Q: The target is a bacterial phage tail protein, possibly one domain of it: MPKNYLTKEQILAADDSAFEDVSVPEWGGTVRVRRLSAAEKDAFEASLTIIHQQGGTVVQKPNMVNVRAKLAVRCIVDENGERIFEENEIADLGRKSGAALDRVVAAAKRLNRMSEADLQEMVQGLKNDQPAASPTA

The starting design is a 77-residue minibinder: SERFKGMTPEEVVKELIKEFEKKQGKKVSPKVKKYFKKIEKLSDEKFWDFVENFLETLEEGEFPEDELEILIKYYLN

The two are predicted to dock like this:
């Protein structure tokens, strides 16, 4: 008998976070990398989109600029698990050593089970979505 | 778009690869070259949408080959 179905309260109270500490010799130290929440993963996926206006129609296309930094900004945390970069710092982080950033991103991908195939599917999903209606009226 | 006036898709792709390799400091993989050959065969609309996205991405920030492959596959599918 399954007496172990979780309640709403148990689900919301559970600590499902995870992290990995990554040695980054190029930066002279250790970086803590945290698993994304569902909302943070959704925000990362959304950041892979360019929105265009074509004849009054909104079209979504891939935005592949600074993808490593887009992921890293959301995953790098301090000792308390709080993010230390903000989204407006993506370009700054993107200008750092690619090899250094790759060490951090490799950990982020492990923690989030994010393979190259998963990234490809995130981007391919743009074709299946109709542009969200975002009227100002 | 005026930059490529009078050029065939094959000539355009050759220029795109050259610019990408210049920025990366290394040659693209044979796999990506094969994908670019397929890009040359896209409809005009898809081809120029790809070219625009590629050039904007390359100009704006970091765009390594793994992400280029994702972009190419998006346009081929």
């Amino acid at each position: 008998m399954p007496k172990n179905y979780l309640t709403k309260e148990q689900i919301l109270a559970a600590d499902d976070s995870a992290f990995e500490d990554v040695s980054v010799p190029e930066w002279g130290g250790t970086v803590r990398v945290r698993r994304l929440s569902a909302a943070e993963k959704d925000a990362f996926e959304a950041s892979l989109t360019i929105i265009h206006q074509q004849g009054g129609t909104v079209v979504q296309k891939p935005n592949m600029v600074n993808v490593r930094a887009k992921l890293a900004v959301r995953c790098i945390v301090d000792e308390n698990g709080e993010r230390i970069f903000e989204e407006n710092e993506i370009a700054d982080l993107g200008r750092k050593s690619g090899a250094a950033l790759d060490r951090v991103v490799a950990a982020a991908k492990r923690l989030n089970r994010m393979s190259e195939a998963d990234l490809q599917e995130m981007v391919q999903g743009l074709k299946n979505d109709q542009p969200a209606a975002s009227p100002t009226a | 778009s005026e930059r490529f006036k009078g050029m065939t898709p094959e000539e355009v792709v050759k220029e795109l690869i050259k610019e990408f390799e210049k920025k990366q400091g290394k040659k693209v993989s044979p796999k990506v070259k094969k994908y670019f050959k397929k890009i040359e065969k896209l409809s005009d609309e898809k081809f120029w949408d790809f070219v625009e996205n590629f050039l904007e991405t390359l100009e704006e920030g970091e765009f390594p080959e793994d992400e280029l492959e994702i972009l190419i596959k998006y346009y081929l599918n």

Where do they meet?

A: The binder's third and fourth helices and the loop between them cover two parts of the target. One runs from K61 to R68, with nonpolar P62, M64 and V65 between those positive charges. The other is a helix bearing Q120, V123, Q124 and K127. All structures and binding effects here are computed, not measured.

Q: The first trial is P64T, in the binder's connecting loop, where the proline rests against target R68. What happens?

A: Predicted affinity is about the same, so the starting design remains the incumbent. Threonine also lies against R68, suggesting that this contact does not require a proline ring. Elsewhere, binder D49 loses its salt bridge to target K61.

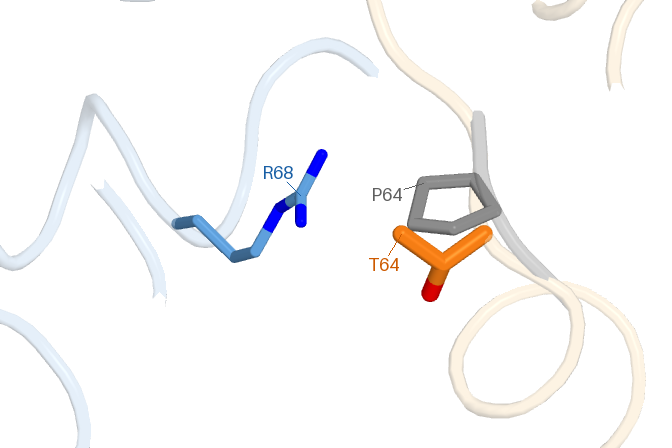
P64T beside target R68, with the old side chain in gray, the new one in orange and the target in blue. Only one of the repeated predictions is pictured each time, with dashes for its possible hydrogen bonds; the text counts only contacts that most of the models share.

Q: Binder Y74, in helix 4, touches target P62, V123, Q124 and K127, and its backbone hydrogen-bonds to the last two. What does Y74E do?

A: The variant is predicted to bind far more weakly. It cannot be placed reliably on the target, so its contacts are unknown. A charged glutamate is probably a poor substitute for a ring that spans nonpolar groups from both parts of the site.

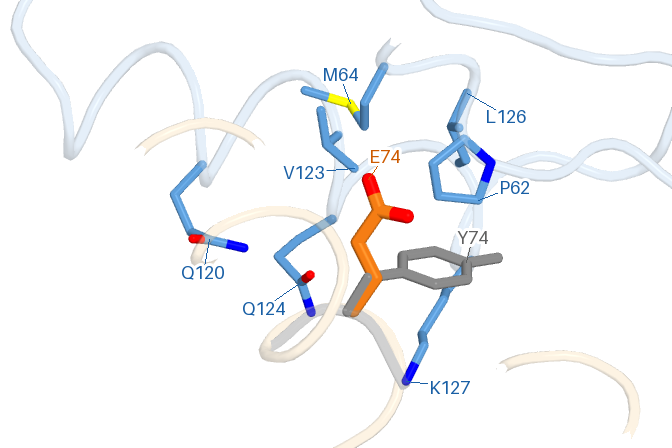
Y74E laid onto the earlier design's pose, among target P62, V123, Q124 and K127.

Q: Binder T57, in helix 3, contacts target M64 and V65, while I70, in helix 4, contacts target M64, Q120 and V123. How do T57N and I70M fare together?

A: Predicted affinity is much lower. The asparagine hydrogen-bonds to the target backbone at M64 and V65 but stops packing against M64, and the methionine trades target V123 for L119. Disturbed nonpolar packing may outweigh the new bonds, though neither mutation can be blamed alone.

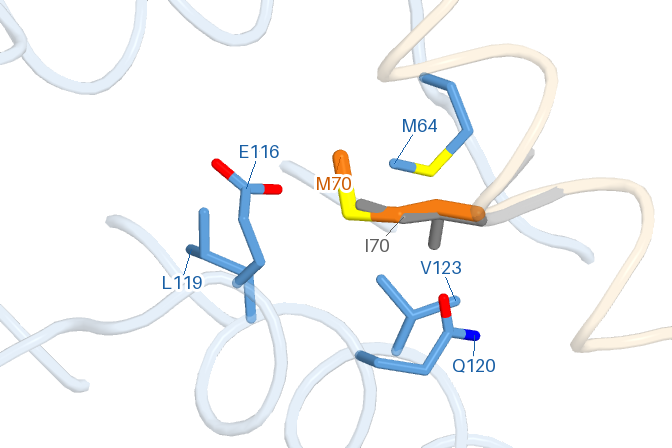
I70M with target M64, L119, Q120 and V123.

Q: What about P64V with E69Q? The binder's loop proline leans on target R68, and E69, in helix 4, only grazes target Q120.

A: The prediction hardly moves. Valine keeps the R68 contact, and glutamine just brushes target E116 and Q120. Binder position 69 seems too peripheral for the loss of its charge to matter much.

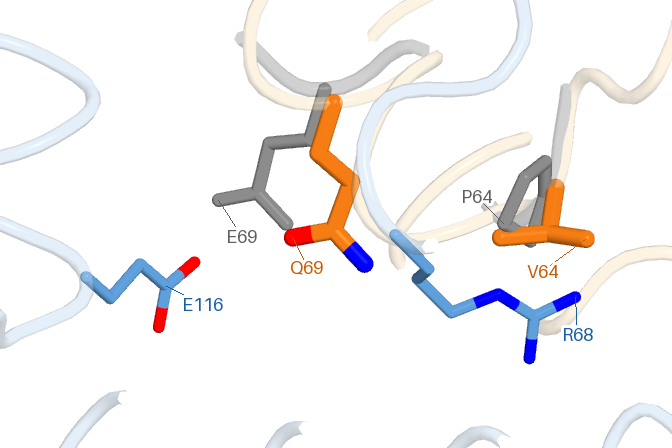
P64V and E69Q with target R68 and E116.

Q: The next trial pairs T57F with K73S. The threonine sits against target M64 and V65, and the lysine, in helix 4, against target Q120. What is the result?

A: This pair is predicted to bind much more weakly. Phenylalanine keeps both neighbours and adds target I50 and N63, while serine leaves Q120 and bonds through its backbone to target Q124. However, binder N53 and I70 lose their hydrogen bonds to target P62 and Q120, respectively. The bulky ring may unsettle the fit, but the serine could also contribute.

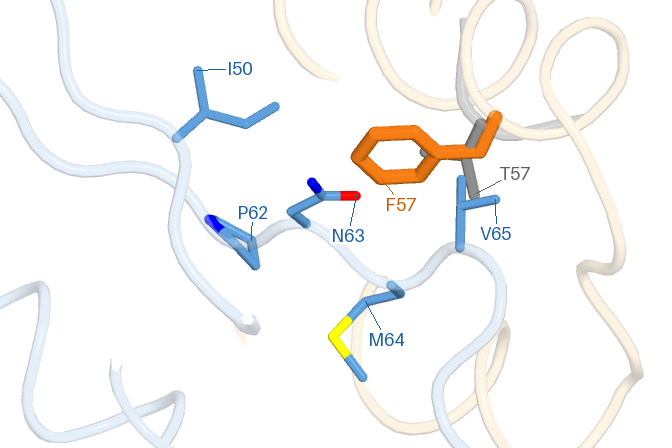
T57F among target I50, N63, M64 and V65.

Q: Binder D49, in helix 3, forms a salt bridge with target K61, and the backbone of terminal N77 bonds to target K127. What follows from D49Y plus N77D?

A: A large drop in predicted affinity. Tyrosine meets target Q54 instead of K61, which now pairs with binder E56. The new aspartate keeps the K127 bond and touches target Q124. The lost D49 bridge is an incomplete explanation, since it also vanishes with P64T at no apparent cost.

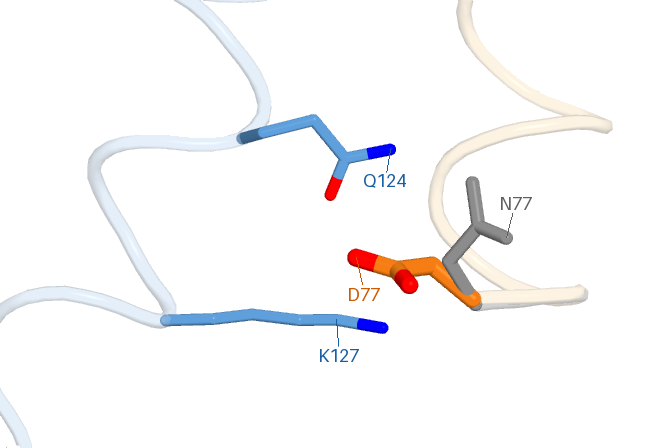
N77D beside target Q124 and K127.

Q: And E56D with E62D? Binder E56, in helix 3, has no stable partner on the target. E62, in the loop, packs against target N66, hydrogen-bonds to it through the backbone and forms a salt bridge with target R68.

A: Predicted affinity is higher, and both mutations pass into the new incumbent. Binder D56 still lacks a steady contact, and D62 makes the same interactions as before, so the contacts do not explain the gain. A shorter acid might hold the salt bridge with less flexibility to give up, but this trial cannot separate the two mutations.

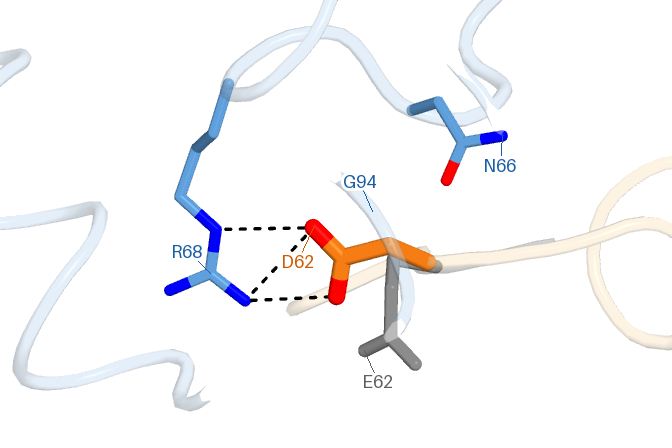
E62D with target N66, R68 and G94.

Q: Binder K73 lies against target Q120. What if the only mutation is K73Y?

A: It is predicted to bind about as tightly as the incumbent, and lysine stays. The ring covers target Q120 and Q124, while binder I70 picks up target L119 and loses its backbone bond to Q120. These small exchanges may cancel out.

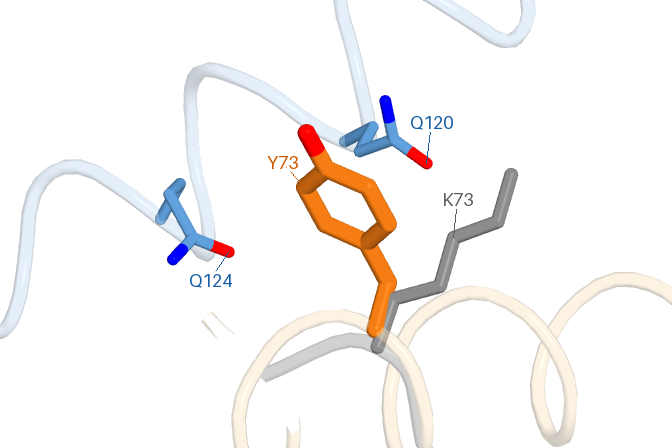
K73Y beside target Q120 and Q124.

Q: How does I70P turn out, at the helix 4 position touching target M64, Q120 and V123?

A: Predicted affinity is far lower. Proline contacts target L119, Q120 and V123, but loses M64 and the backbone bond to Q120. It also lacks the amide hydrogen that helps hold a helix together, so both lost packing and a distorted helix are plausible causes.

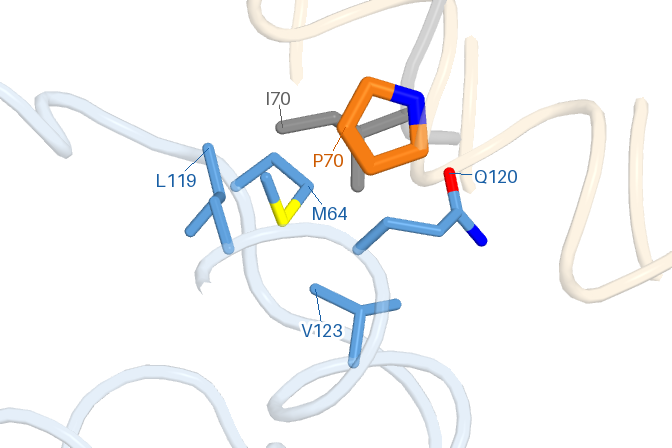
I70P among target M64, L119, Q120 and V123.

Q: Binder E67, also in helix 4, rests on target M64 and V67. What does E67S do?

A: The variant is predicted to bind more tightly and becomes the incumbent. Serine keeps the contact with target M64 and gives up the one with V67. Holding a charge against nonpolar side chains costs it favorable interactions with water, and a small neutral residue probably eases that penalty.

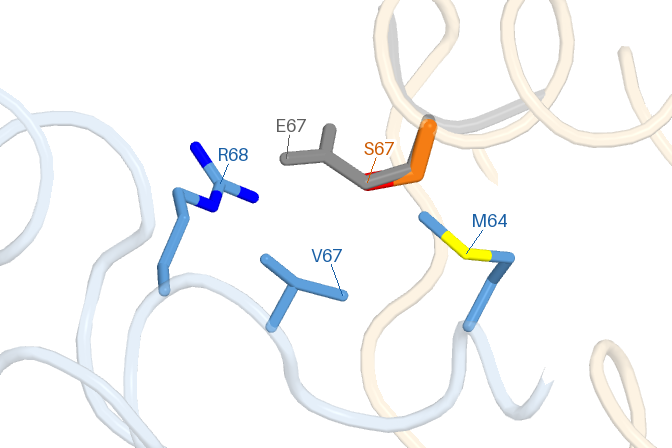
E67S with target M64, V67 and R68.

Q: Back at the binder lysine next to target Q120, what comes of K73Q?

A: There is no real change in predicted affinity, so the incumbent stands. Glutamine still contacts Q120, and a backbone hydrogen bond to target Q124 shifts from binder Y74 to Q73. The positive charge here appears dispensable.

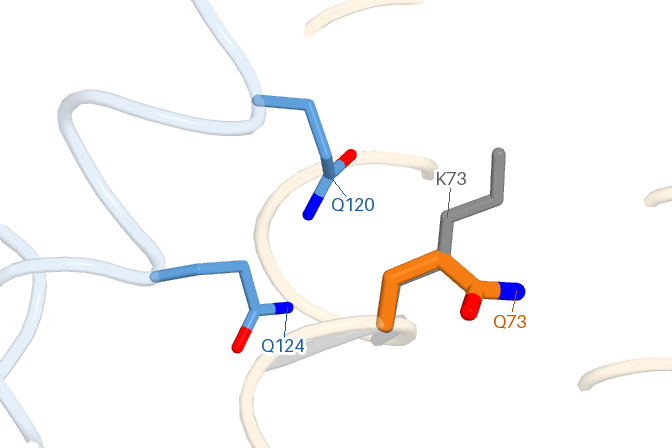
K73Q beside target Q120 and Q124.

Q: In the incumbent, binder Y74 hydrogen-bonds to the backbone of target Q60 as well as touching P62, V123, Q124 and K127. What about Y74W?

A: The two come out about level in predicted affinity, and tyrosine is retained. Tryptophan keeps those packing partners, adds target K61 and bonds to the backbone of V123 instead of Q60. A broad aromatic surface seems to matter more than the particular hydrogen bond.

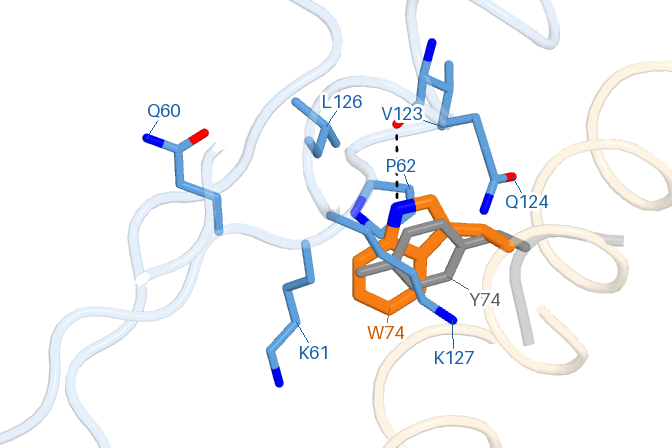
Y74W among target Q60, K61, P62, V123, Q124 and K127.

Q: Binder D62 now touches target G94 along with N66 and R68. What happens when D62E restores the original residue?

A: Predicted affinity is lower, so aspartate stays. Glutamate keeps the N66 bonds and the R68 salt bridge, and packs against R68 in place of G94. Because binder D56 is unchanged, this trial isolates a preference for the shorter acid at position 62, perhaps because it fits more snugly.

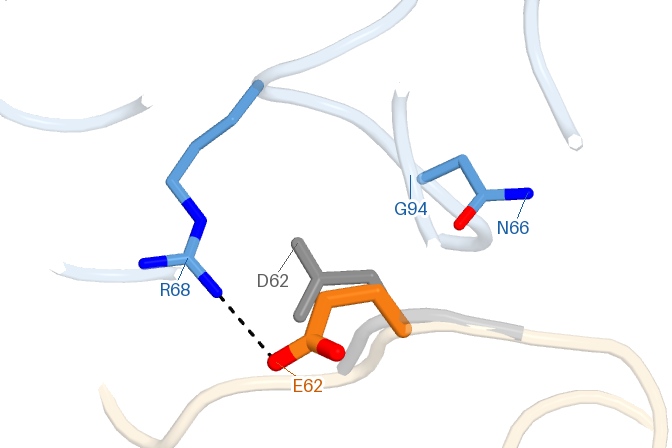
D62E with target N66, R68 and G94.

Q: K73R and Y75K both fall in binder helix 4, where K73 meets target Q120 and Y75 only skims target K61. How does the pair do?

A: It is predicted to bind more weakly. Arginine keeps the Q120 contact, and the new lysine lies at the fringe of target K61 and P62. Binder D49 and N53 lose their holds on those two residues. Since position 73 tolerates tyrosine and glutamine, repulsion between binder K75 and target K61 is a reasonable suspect, though it is not isolated.

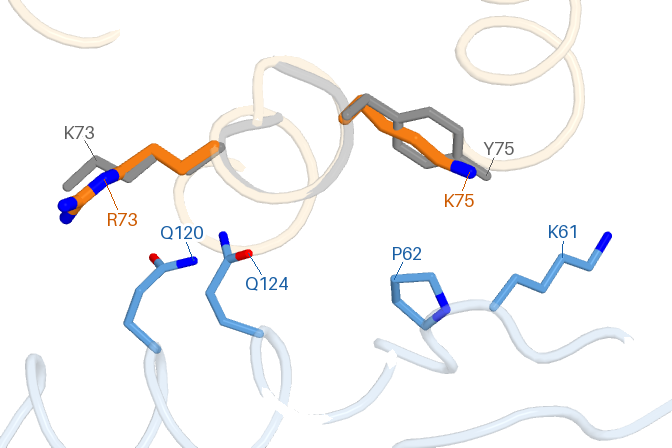
K73R and Y75K with target K61, P62, Q120 and Q124.

Q: Binder N53, in helix 3, hydrogen-bonds to the backbone of target P62, and Y74 spans P62 and the target helix. What is the effect of N53D with Y74L?

A: Much lower predicted affinity. Aspartate, which lacks asparagine's hydrogen-bond donor, loses the P62 bond. Leucine keeps tyrosine's packing partners but not its bond to target Q60. Binder D49 and S67 also lose contact with target K61 and M64, respectively, suggesting a wider loosening that either mutation could cause.

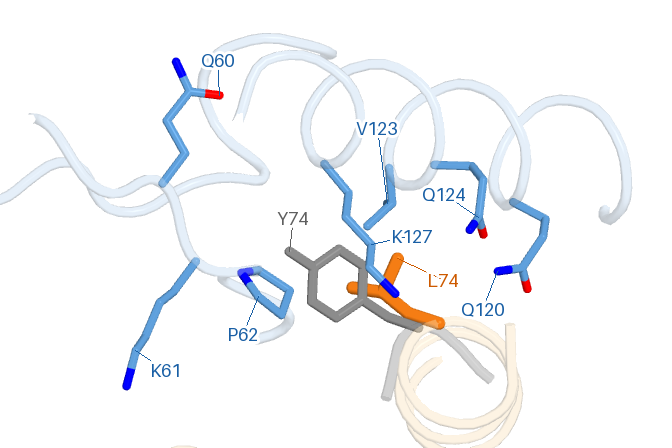
Y74L among target Q60, P62, V123, Q124 and K127.

Q: Binder D66, in helix 4, sits near another negative charge, target E116. What does D66E bring?

A: Predicted affinity is essentially unchanged, and the mutation is not kept. The longer side chain forms a salt bridge with target K109. Such pairs often add little where water competes for the charges, which may be the case here.

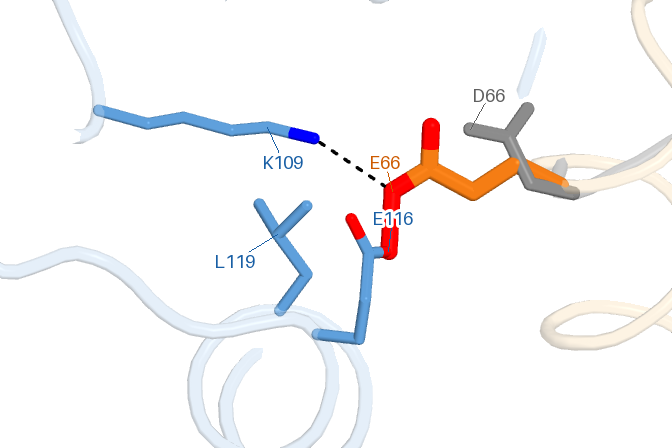
D66E with target K109, E116 and L119.

Q: In the binder loop, D62 engages target N66, R68 and G94, and P64 touches R68. How about D62W with P64Y?

A: The variant is predicted to bind far more weakly. Tryptophan preserves the backbone bonds to N66 but loses the salt bridge and the packing against N66 and G94. Tyrosine still touches target R68, which now pairs with binder D66. Losing the short acid is a likely cause, though the ring at binder position 64 may share the blame.

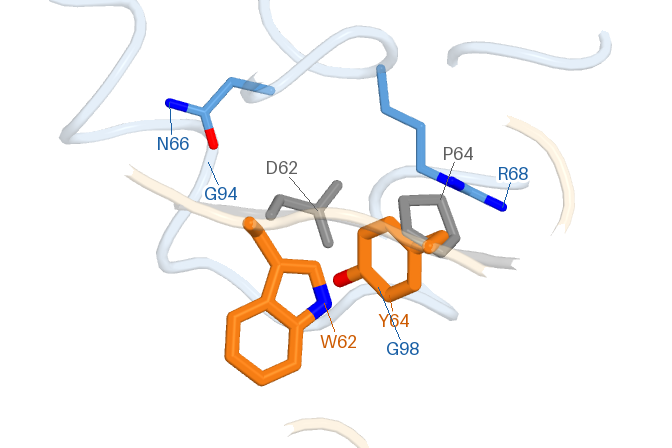
D62W and P64Y with target N66, R68, G94 and G98.

Q: And N77A, at the binder's end, where the backbone hydrogen-bonds to target K127?

A: Predicted affinity holds steady, leaving the incumbent in place. Alanine makes the same bond, as one might expect of an interaction that does not use the side chain.

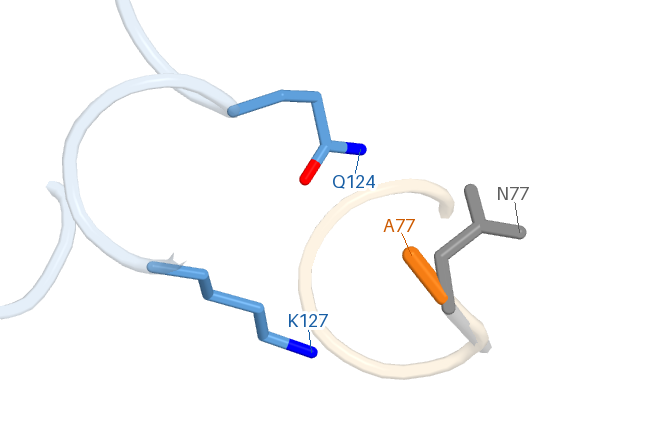
N77A beside target Q124 and K127.

Q: Which design is best overall?

A: The one carrying E56D, E62D and E67S: SERFKGMTPEEVVKELIKEFEKKQGKKVSPKVKKYFKKIEKLSDEKFWDFVENFLDTLEEGDFPEDSLEILIKYYLN

It is predicted to bind far more tightly than the starting design, and its interface is modelled with confidence.

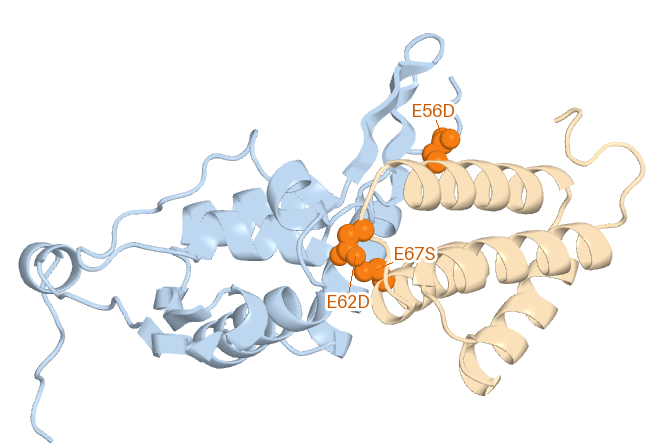
The whole final complex, with the target in pale blue, the binder in pale orange and the side chains that differ from the start as orange spheres.

Q: So what does this target want from a binder?

A: The predictions favor close, uncharged packing around target M64, supplied by binder T57, F63, I70 and L71, with small, neutral serine preferred to glutamate at position 67. They favor a large aromatic residue, tyrosine or tryptophan, at binder position 74 to span target P62 and V123. At binder position 62 they favor a short acid that pairs with target R68 while its backbone bonds to N66. Binder D49 and N53 add polar contacts to target K61 and P62, although the evidence for keeping them, as for T57, comes only from paired mutations.

Binder positions 64, 66, 69, 73 and 77 accept some substitutions without predicted gain. The predictions argue against proline at binder position 70 and glutamate at 74, and less certainly against bulky rings at 57 or 62 and a positive charge beside target K61. Added contacts alone are a poor guide, since the mutations carried forward all shorten a side chain.